Designing a minibinder for a Micrococcales lytic transglycosylase domain

The target, from a Micrococcales protein containing a lytic transglycosylase domain: MANTPDGARAQARDIMASSYGWGDDQFSCLNSLWTKESNWRVEASNGGSGATGIPQALPGDKMATVAADWQTSARTQIVWGLGYIKGSYGTPCAAWSHSQSLNWY

The starting binder, 77 residues in three helices: VPVSPEQRARIRRQLLEAIEALEAVRRRAPGLDRDSPASIAAFYDAVQQGVAKKLETEAERAAMERLLREIRRELEQ

Predicted complex (target, then binder):
């Protein structure tokens, strides 16, 4: 349940609210972004680039900075991805807008 | 195997495009301190990750890393 796409969405919504103060408008953008990247699958892997997991980190082992279980844990991948979005783009909607324009984030 | 001059030119264009695009996004980001060392590191990490996703070989990624260092030097003068 927790590592399914719907379980990941629920955890992301909770972490967004508790850690970042982001509400439903930002979640809608995050949902679109990570649907495009991975369809919220923890095991997603891009065969061309090697980008990995729900947020499509490249290289995927960047997510190990959060926890050793990064390959199988939705929570670990989400924590990494939200930190990346905050630091690089400021908000999920900024990241989503950038992805729509440039086809990467 | 080194990348061709044509591949190198393409990668440079991709880097400059990525830098310009991300700068525009971050200029509008509320509460983002664009001038801190951590923020600058996050900026270039995102550029590097984004362009790397478009590349196919380790030679291209190595060339991209070298080119990004050159571009950073030019921009920070």
């Amino acid at each position: 349940m927790a590592n399914t796409p719907d379980g990941a969405r629920a955890q992301a919504r909770d972490i967004m609210a508790s850690s970042y103060g982001w509400g439903d408008d930002q979640f809608s953008c995050l949902n679109s972004l990570w649907t495009k990247e991975s369809n919220w699958r923890v095991e997603a892997s891009n065969g061309g680039s090697g980008a990995t997991g729900i947020p499509q980190a490249l290289p995927g082992d960047k997510m190990a900075t959060v926890a050793a279980d990064w390959q199988t844990s939705a929570r670990t991948q989400i924590v990494w991805g939200l930190g990346y979005i905050k630091g690089s783009y400021g908000t999920p909607c900024a990241a989503w807008s950038h992805s729509q324009s440039l086809n990467w984030y | 195997v080194p990348v061709s001059p044509e591949q190198r030119a393409r990668i440079r264009r991709q880097l400059l495009e990525a830098i310009e695009a991300l700068e525009a996004v971050r200029r509008r980001a509320p509460g983002l301190d664009r001038d801190s060392p951590a923020s600058i590191a996050a900026f270039y990490d995102a550029v590097q990750q984004g362009v790397a996703k478009k590349l196919e070989t380790e030679a291209e990624r190595a060339a991209m890393e070298r080119l990004l260092r050159e571009i950073r030097r030019e921009l920070e003068q």

The site combines the target's aromatic residues Tyr84, Tyr89, His98 and Trp104 with its nonpolar Leu58 and Leu102, charged Glu37 and Lys62, and the backbone at Gly87 and Ser88. The binder meets it mainly with helices 1 and 2. None of these binders has been made or tested, so every structure and binding effect here is a prediction.

All mutations are in the binder. Each mutant is built from and compared with the baseline, the best design so far, which changes only when a mutant beats it.

1. How is binding affected by lysine in place of Arg26, lysine in place of Leu32, valine in place of Ala46 and arginine in place of Lys53? Very negatively, the prediction says, and no reliable complex emerges. In the baseline, Arg26 hydrogen-bonds to the target's Gly87 and Ser88 backbone, Ala46 rests against target Tyr84, and Lys53 forms a salt bridge with target Glu37. Swapping lysine and arginine preserves charge but alters reach and hydrogen-bond geometry. Valine adds bulk, and loop residue 32 gains a charge. Any of these could matter.

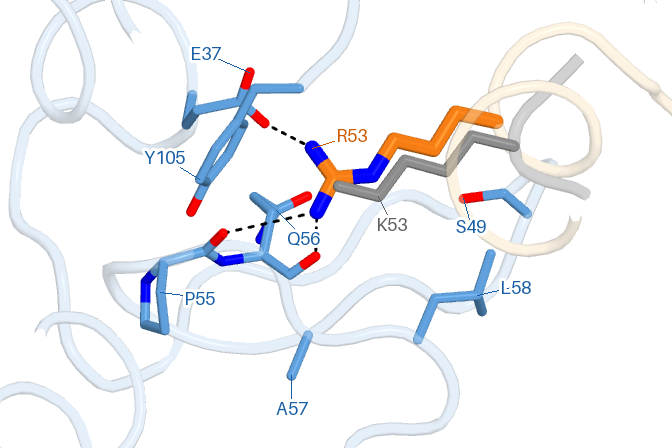
Arginine in place of Lys53 near target Glu37, Gln56 and Leu58, with the old side chain gray, the new one orange and target residues blue. Only one of the repeated predictions is pictured each time, with dashes for its possible hydrogen bonds; the discussion ignores those that don't recur across predictions.

2. What's the binding verdict on alanine in place of Glu17, proline in place of Ala18 and glutamine in place of Gly50? Unfavorable: predicted binding is far weaker, and the binder's placement is uncertain. Glu17 has no lasting target contact, but Ala18 packs against target Trp104 and Gly50 grazes the same ring. Proline may distort helix 1, while glutamine may need more room than helix 2 has here.

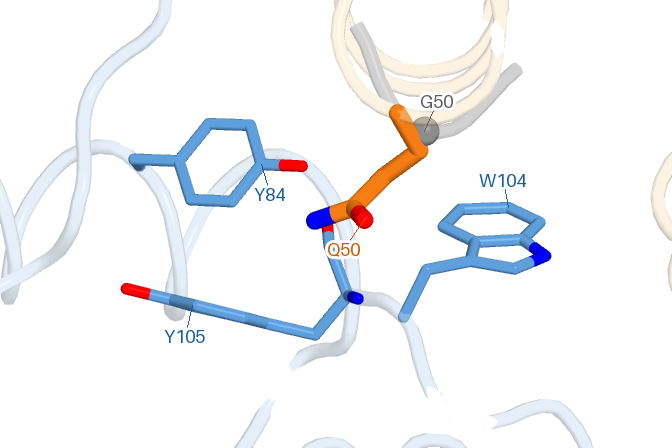
Glutamine in place of Gly50, overlaid on the baseline pose near target Tyr84, Trp104 and Tyr105.

3. True or false: serine in place of Ala29, tyrosine in place of Gln49 and tryptophan in place of Lys53 change binding very little? False; predicted binding deteriorates sharply, leaving no dependable pose. Loop residue Ala29 is peripheral. Gln49, however, hydrogen-bonds to the target's Lys62 and Leu58 backbone, and Lys53 to the target's Gln56 backbone. Rigid rings are unlikely to reproduce those bonds, and tryptophan cannot form the salt bridge, though neither mutation is isolated.

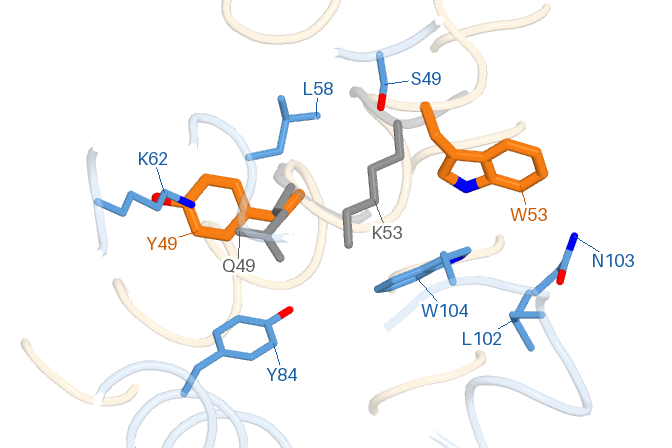
Tyrosine in place of Gln49 and tryptophan in place of Lys53, overlaid on the baseline pose near target Leu58, Lys62, Tyr84 and Trp104.

4. Does valine in place of Leu22 make this a weaker binder? Yes, a much weaker one in the prediction. Leu22, on helix 1, packs against target Tyr89. Valine is also nonpolar but shorter, and it branches close to the backbone. That might disturb packing in this particular sequence, but the mutant gives no trustworthy complex in which to check.

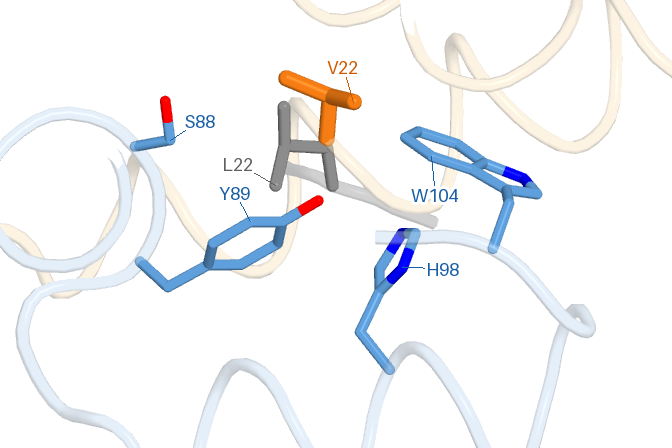
Valine in place of Leu22 near target Tyr89, His98 and Trp104.

5. Would you expect tyrosine in place of Val47, tryptophan in place of Gln49, tyrosine in place of Lys53 and valine in place of Lys54 to destabilise the complex? Yes, it is predicted to be greatly destabilised, with no clear binding arrangement. Val47 and Lys54 only brush target Trp104. Again, rings replace the polar pair at 49 and 53, so lost bonds are plausible, as is crowding from three large residues on helix 2.

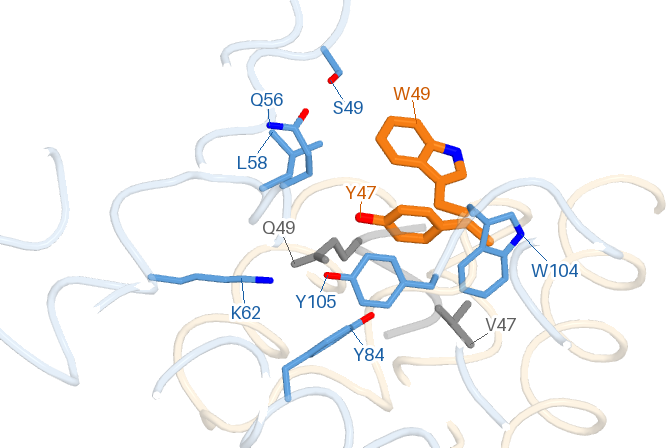
Tryptophan in place of Gln49 and tyrosine in place of Val47, overlaid on the baseline pose near target Leu58, Lys62, Tyr84 and Trp104.

6. How is binding affected by glutamine in place of Lys54? It isn't, really, according to the prediction, so the baseline stays. Both long, polar side chains merely skim target Trp104. The positive charge at this end of helix 2 appears dispensable.

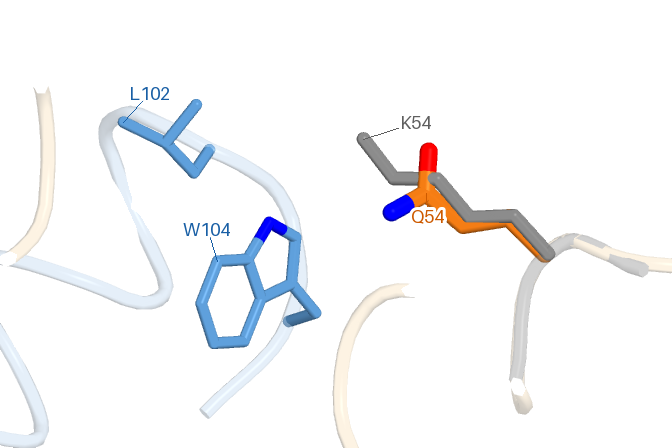
Glutamine in place of Lys54 near target Leu102 and Trp104.

7. What's the verdict on isoleucine in place of Ala21, valine in place of Leu22, alanine in place of Val25 and asparagine in place of Leu32? Unfavorable: computed binding is much weaker, and the docking is unresolved. In the baseline, positions 21, 22 and 25 pack against target Leu102, Tyr89 and His98, respectively, while Leu32 is marginal. Enlarging one and shrinking two reshapes helix 1's binding face, although valine at 22 already gives a large loss alone.

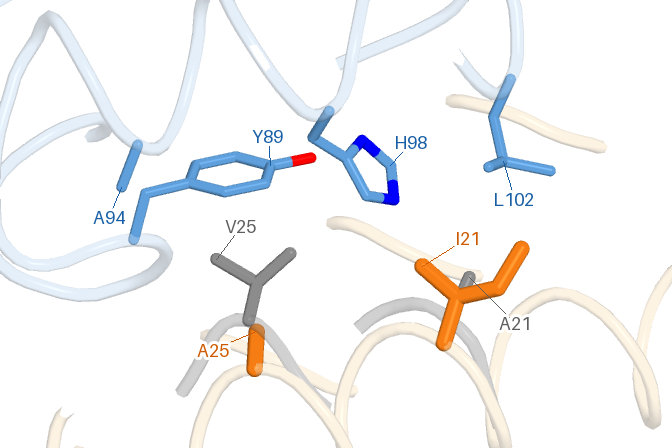
Isoleucine in place of Ala21 and alanine in place of Val25, overlaid on the baseline pose near target Tyr89, His98 and Leu102.

8. True or false: valine in place of Leu22, threonine in place of Ile40, glutamate in place of Gln48 and glutamine in place of Lys54 change binding very little? False; predicted binding improves, and this mutant becomes the baseline. Val22 packs against both Tyr89 and Trp104 of the target, while binder Gln49 stops packing against target Leu58. Positions 40 and 48 have no steady target contact before or after, and 54 remains peripheral. Since valine alone is harmful and glutamine at 54 alone is neutral, the gain seems to depend on the combination, in a way the contacts don't explain.

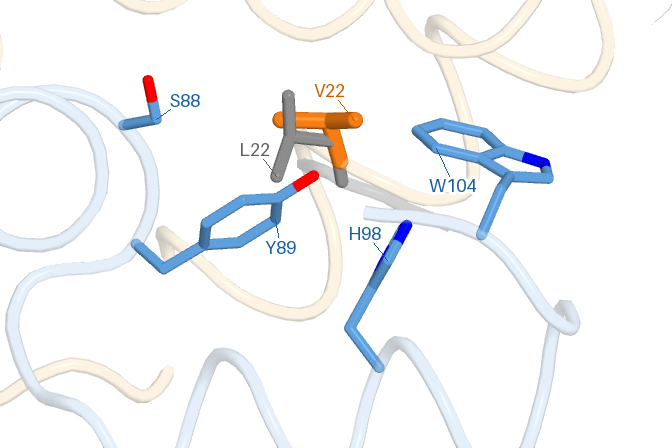
Valine in place of Leu22 near target Ser88, Tyr89, His98 and Trp104.

9. Do methionine in place of Ala21, glycine in place of Ala42, phenylalanine in place of Lys53 and histidine in place of Arg61 make a weaker binder? Yes, far weaker by prediction, with no settled pose. Ala42 packs against target Gly87, and its backbone hydrogen-bonds to target Ser88; glycine removes the methyl group and may loosen the helix. Phenylalanine cannot pair with target Glu37, and methionine adds bulk beside target Leu102. Arg61, on helix 3, has only glancing contacts. The blame cannot be apportioned.

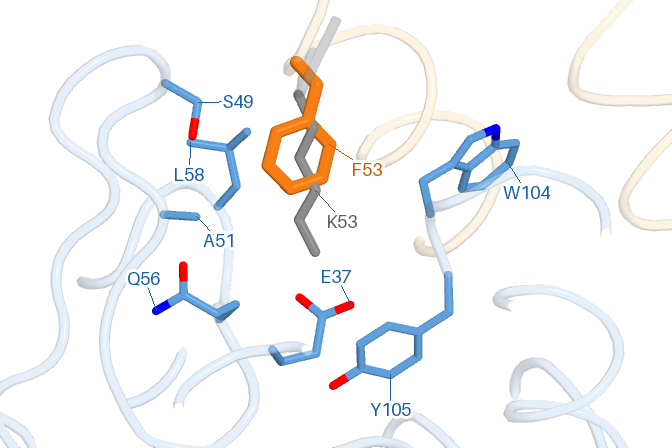
Phenylalanine in place of Lys53 near target Glu37, Gln56 and Leu58.

10. Would you expect alanine in place of Gln49, methionine in place of Gln54 and glycine in place of Arg61 to destabilise the complex? Yes, severe destabilisation is predicted, and no convincing complex forms. Positions 54 and 61 hardly reach the target, whereas Gln49 supplies hydrogen bonds and lies against target Tyr84. Losing its amide is a likely cause, though glycine could also weaken helix 3.

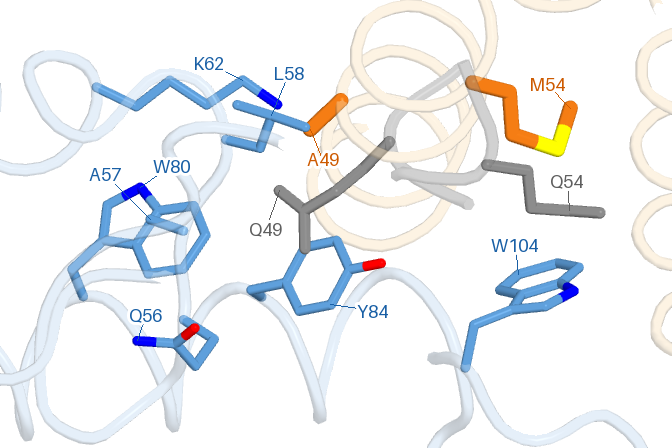
Alanine in place of Gln49 and methionine in place of Gln54, overlaid on the baseline pose near target Leu58, Lys62, Tyr84 and Trp104.

11. How is binding affected by tyrosine in place of Ala46? Very negatively in the model, which no longer places the binder with confidence. The baseline's Ala46 nestles against target Tyr84 and Tyr89. A methyl group fits there, but another ring probably cannot without pushing helix 2 away.

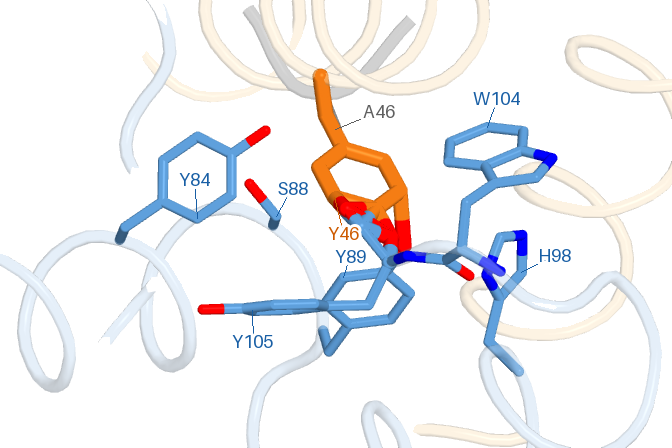
Tyrosine in place of Ala46 near target Tyr84, Tyr89 and Trp104.

12. What's the verdict on glutamate in place of Ala9? Favorable: predicted binding is stronger, and the mutation joins the baseline. Neither residue, early in helix 1, holds a contact with the target, so contacts don't explain the gain. An indirect effect on the helix or the binder's surface charge is possible.

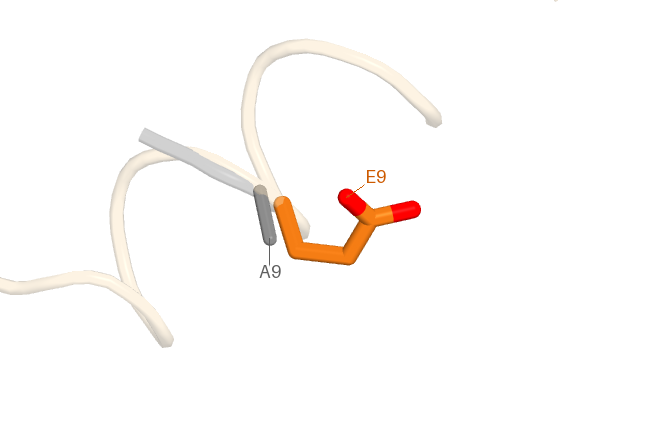
Glutamate in place of Ala9, with no target residue close enough to show.

13. True or false: asparagine in place of Asp35, aspartate in place of Ala41 and arginine in place of Leu75 change binding very little? False; computed binding improves, and all three carry forward into the new baseline. These positions, in a loop, helix 2 and helix 3, respectively, make no regular target contact in either design. Elsewhere, binder Val22 loses its packing against target Tyr89, and binder Val25 its packing against target His98. The contacts offer no reason for the gain, and no single mutation can be credited.

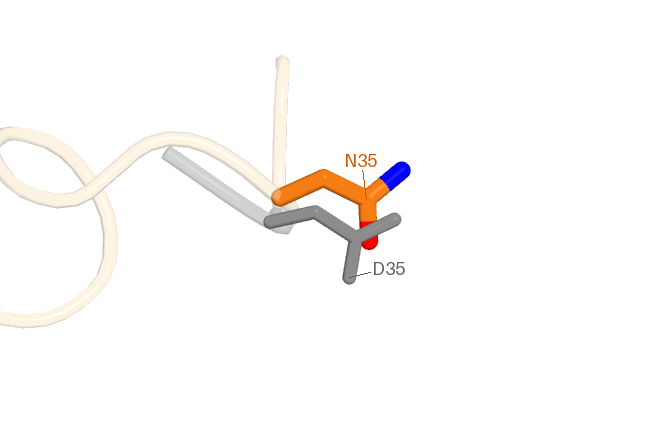
Asparagine in place of Asp35, with no target residue near enough to draw.

14. Does glutamate in place of Ala21 make this a weaker binder? Yes, it is predicted to be weaker. Glutamate still packs against target Leu102, as alanine does, but brings a larger, charged side chain to a nonpolar neighbour. The contact survives, yet the match is probably poorer.

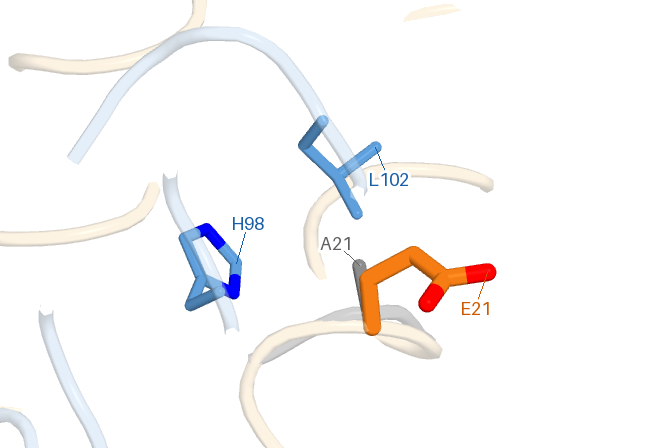
Glutamate in place of Ala21 near target His98 and Leu102.

15. Would you expect asparagine in place of Ala18, tyrosine in place of Ala21, tyrosine in place of Arg26 and tyrosine in place of Lys53 to destabilise the complex? Yes, the predicted loss is large, and the pose becomes unreliable. Two small residues facing target Trp104 and Leu102 grow, while two positively charged hydrogen-bond donors become rings. Both shape and polar pairing may suffer, but their effects cannot be separated.

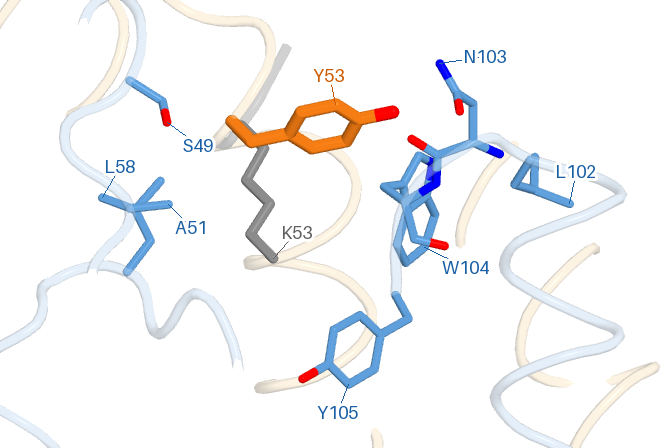
Tyrosine in place of Lys53, overlaid on the baseline pose near target Leu58, Trp104 and Tyr105.

16. How is binding affected by phenylalanine in place of Asp45? Negatively, the prediction says. Asp45, on helix 2, only grazes target Lys62, while phenylalanine packs against target Lys62, Trp80 and Tyr84. Binder Val25 also regains target His98. However, binder Gln49 loses its hydrogen bond to target Lys62 and its packing against target Tyr84, and binder Ala52 leaves target Leu58. The ring seems to displace interactions worth more than those it adds, and it also removes a negative charge near the lysine.

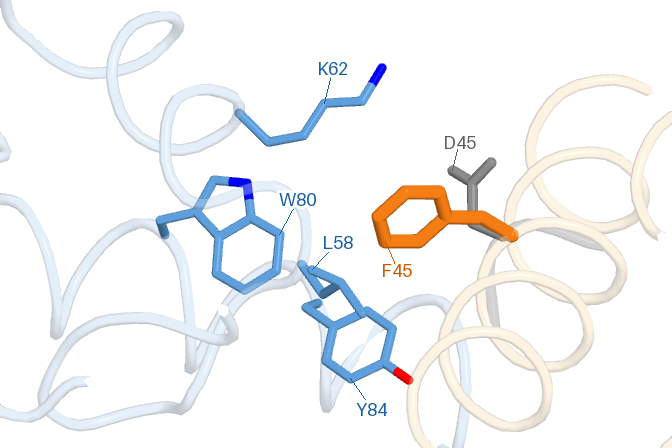
Phenylalanine in place of Asp45 near target Lys62, Trp80 and Tyr84.

17. What's the verdict on leucine in place of Ala46? Unfavorable: modelled binding is far weaker. Leucine keeps target Tyr84 but trades target Tyr89 for Ser88 and Trp104. Binder Arg26 loses its hydrogen bond to the target's Gly87 backbone and its packing against target Ser88, and binder Val25 parts from target Ala94. Extra bulk probably shifts the binder, which also fits the losses with tyrosine here and with the valine-containing mutant.

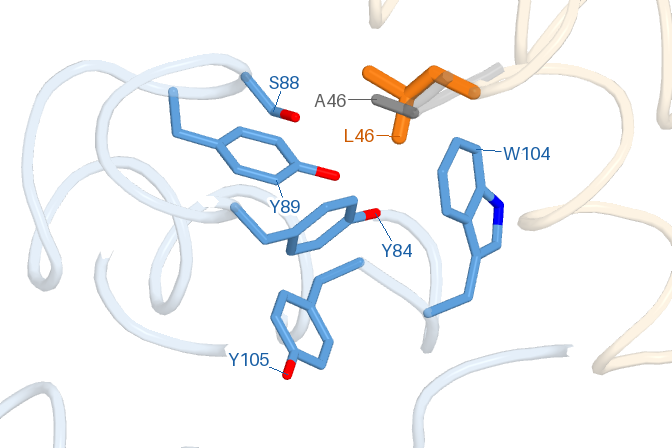
Leucine in place of Ala46 near target Tyr84, Ser88, Tyr89 and Trp104.

18. True or false: asparagine in place of Gly50 changes binding very little? False; predicted binding deteriorates greatly, and no credible pose remains. Gly50 only just meets target Trp104, but having no side chain may be what lets helix 2 come so close. The earlier mutant with glutamine here is consistent with that reading.

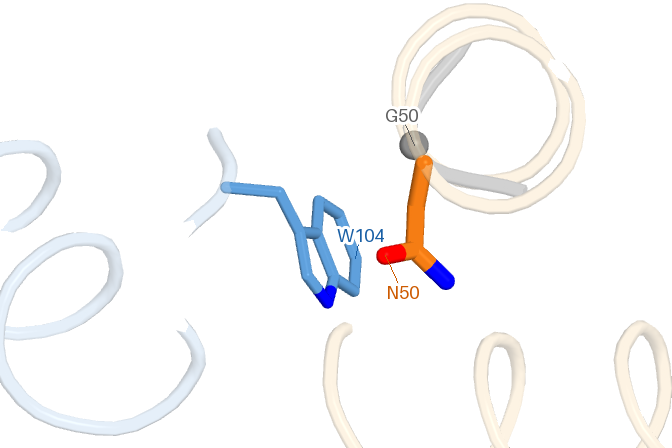
Asparagine in place of Gly50 near target Trp104.

The best design overall is mutant 13: VPVSPEQRERIRRQLLEAIEAVEAVRRRAPGLDRNSPASTDAFYDAVEQGVAKQLETEAERAAMERLLREIRREREQ

It is predicted to bind far better than the starting design, with a confidently modelled interface. It carries Glu9, Val22, Asn35, Thr40, Asp41, Glu48, Gln54 and Arg75, of which only Val22 packs against the target.

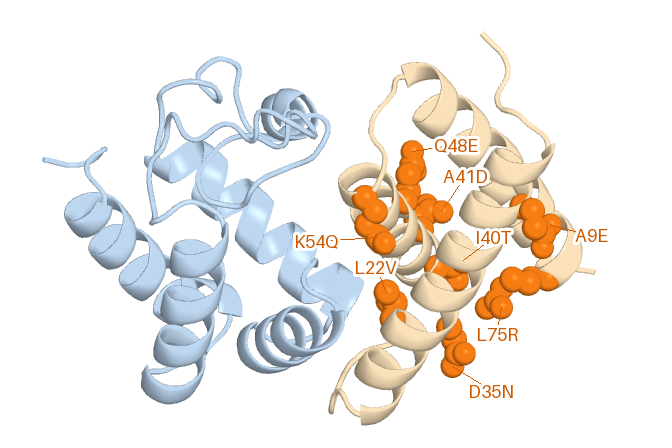
The final complex, with the target pale blue, the binder pale orange and side chains that differ from the start as orange spheres.

What does this target want from a binder? The predictions favor compact nonpolar side chains against its aromatic and nonpolar surface. On helix 1, binder Ala18 and Val22 meet target Trp104, Ala21 meets target Leu102, and Val25 meets target Tyr89 and Ala94. On helix 2, binder Ala42 meets target Gly87, Ala46 meets target Tyr84 and Tyr89, and Ala52 meets target Leu58, with Gly50 apparently leaving room for target Trp104.

They also favor keeping three long polar side chains: Arg26 for the target's Gly87 and Ser88 backbone, Gln49 for its Lys62 and Leu58 backbone, and Lys53 for its Glu37 and Gln56 backbone. Every mutant that alters these fares much worse, though always with other mutations present.

Single mutations argue against bulk at binder positions 46 and 50, glutamate at 21 and phenylalanine at 45, even where contacts are added. Position 54 accepts lysine or glutamine, and valine at 22 suits only some backgrounds. The predicted gains come from retaining the close-fitting core while placing polar or charged residues mostly outside the interface.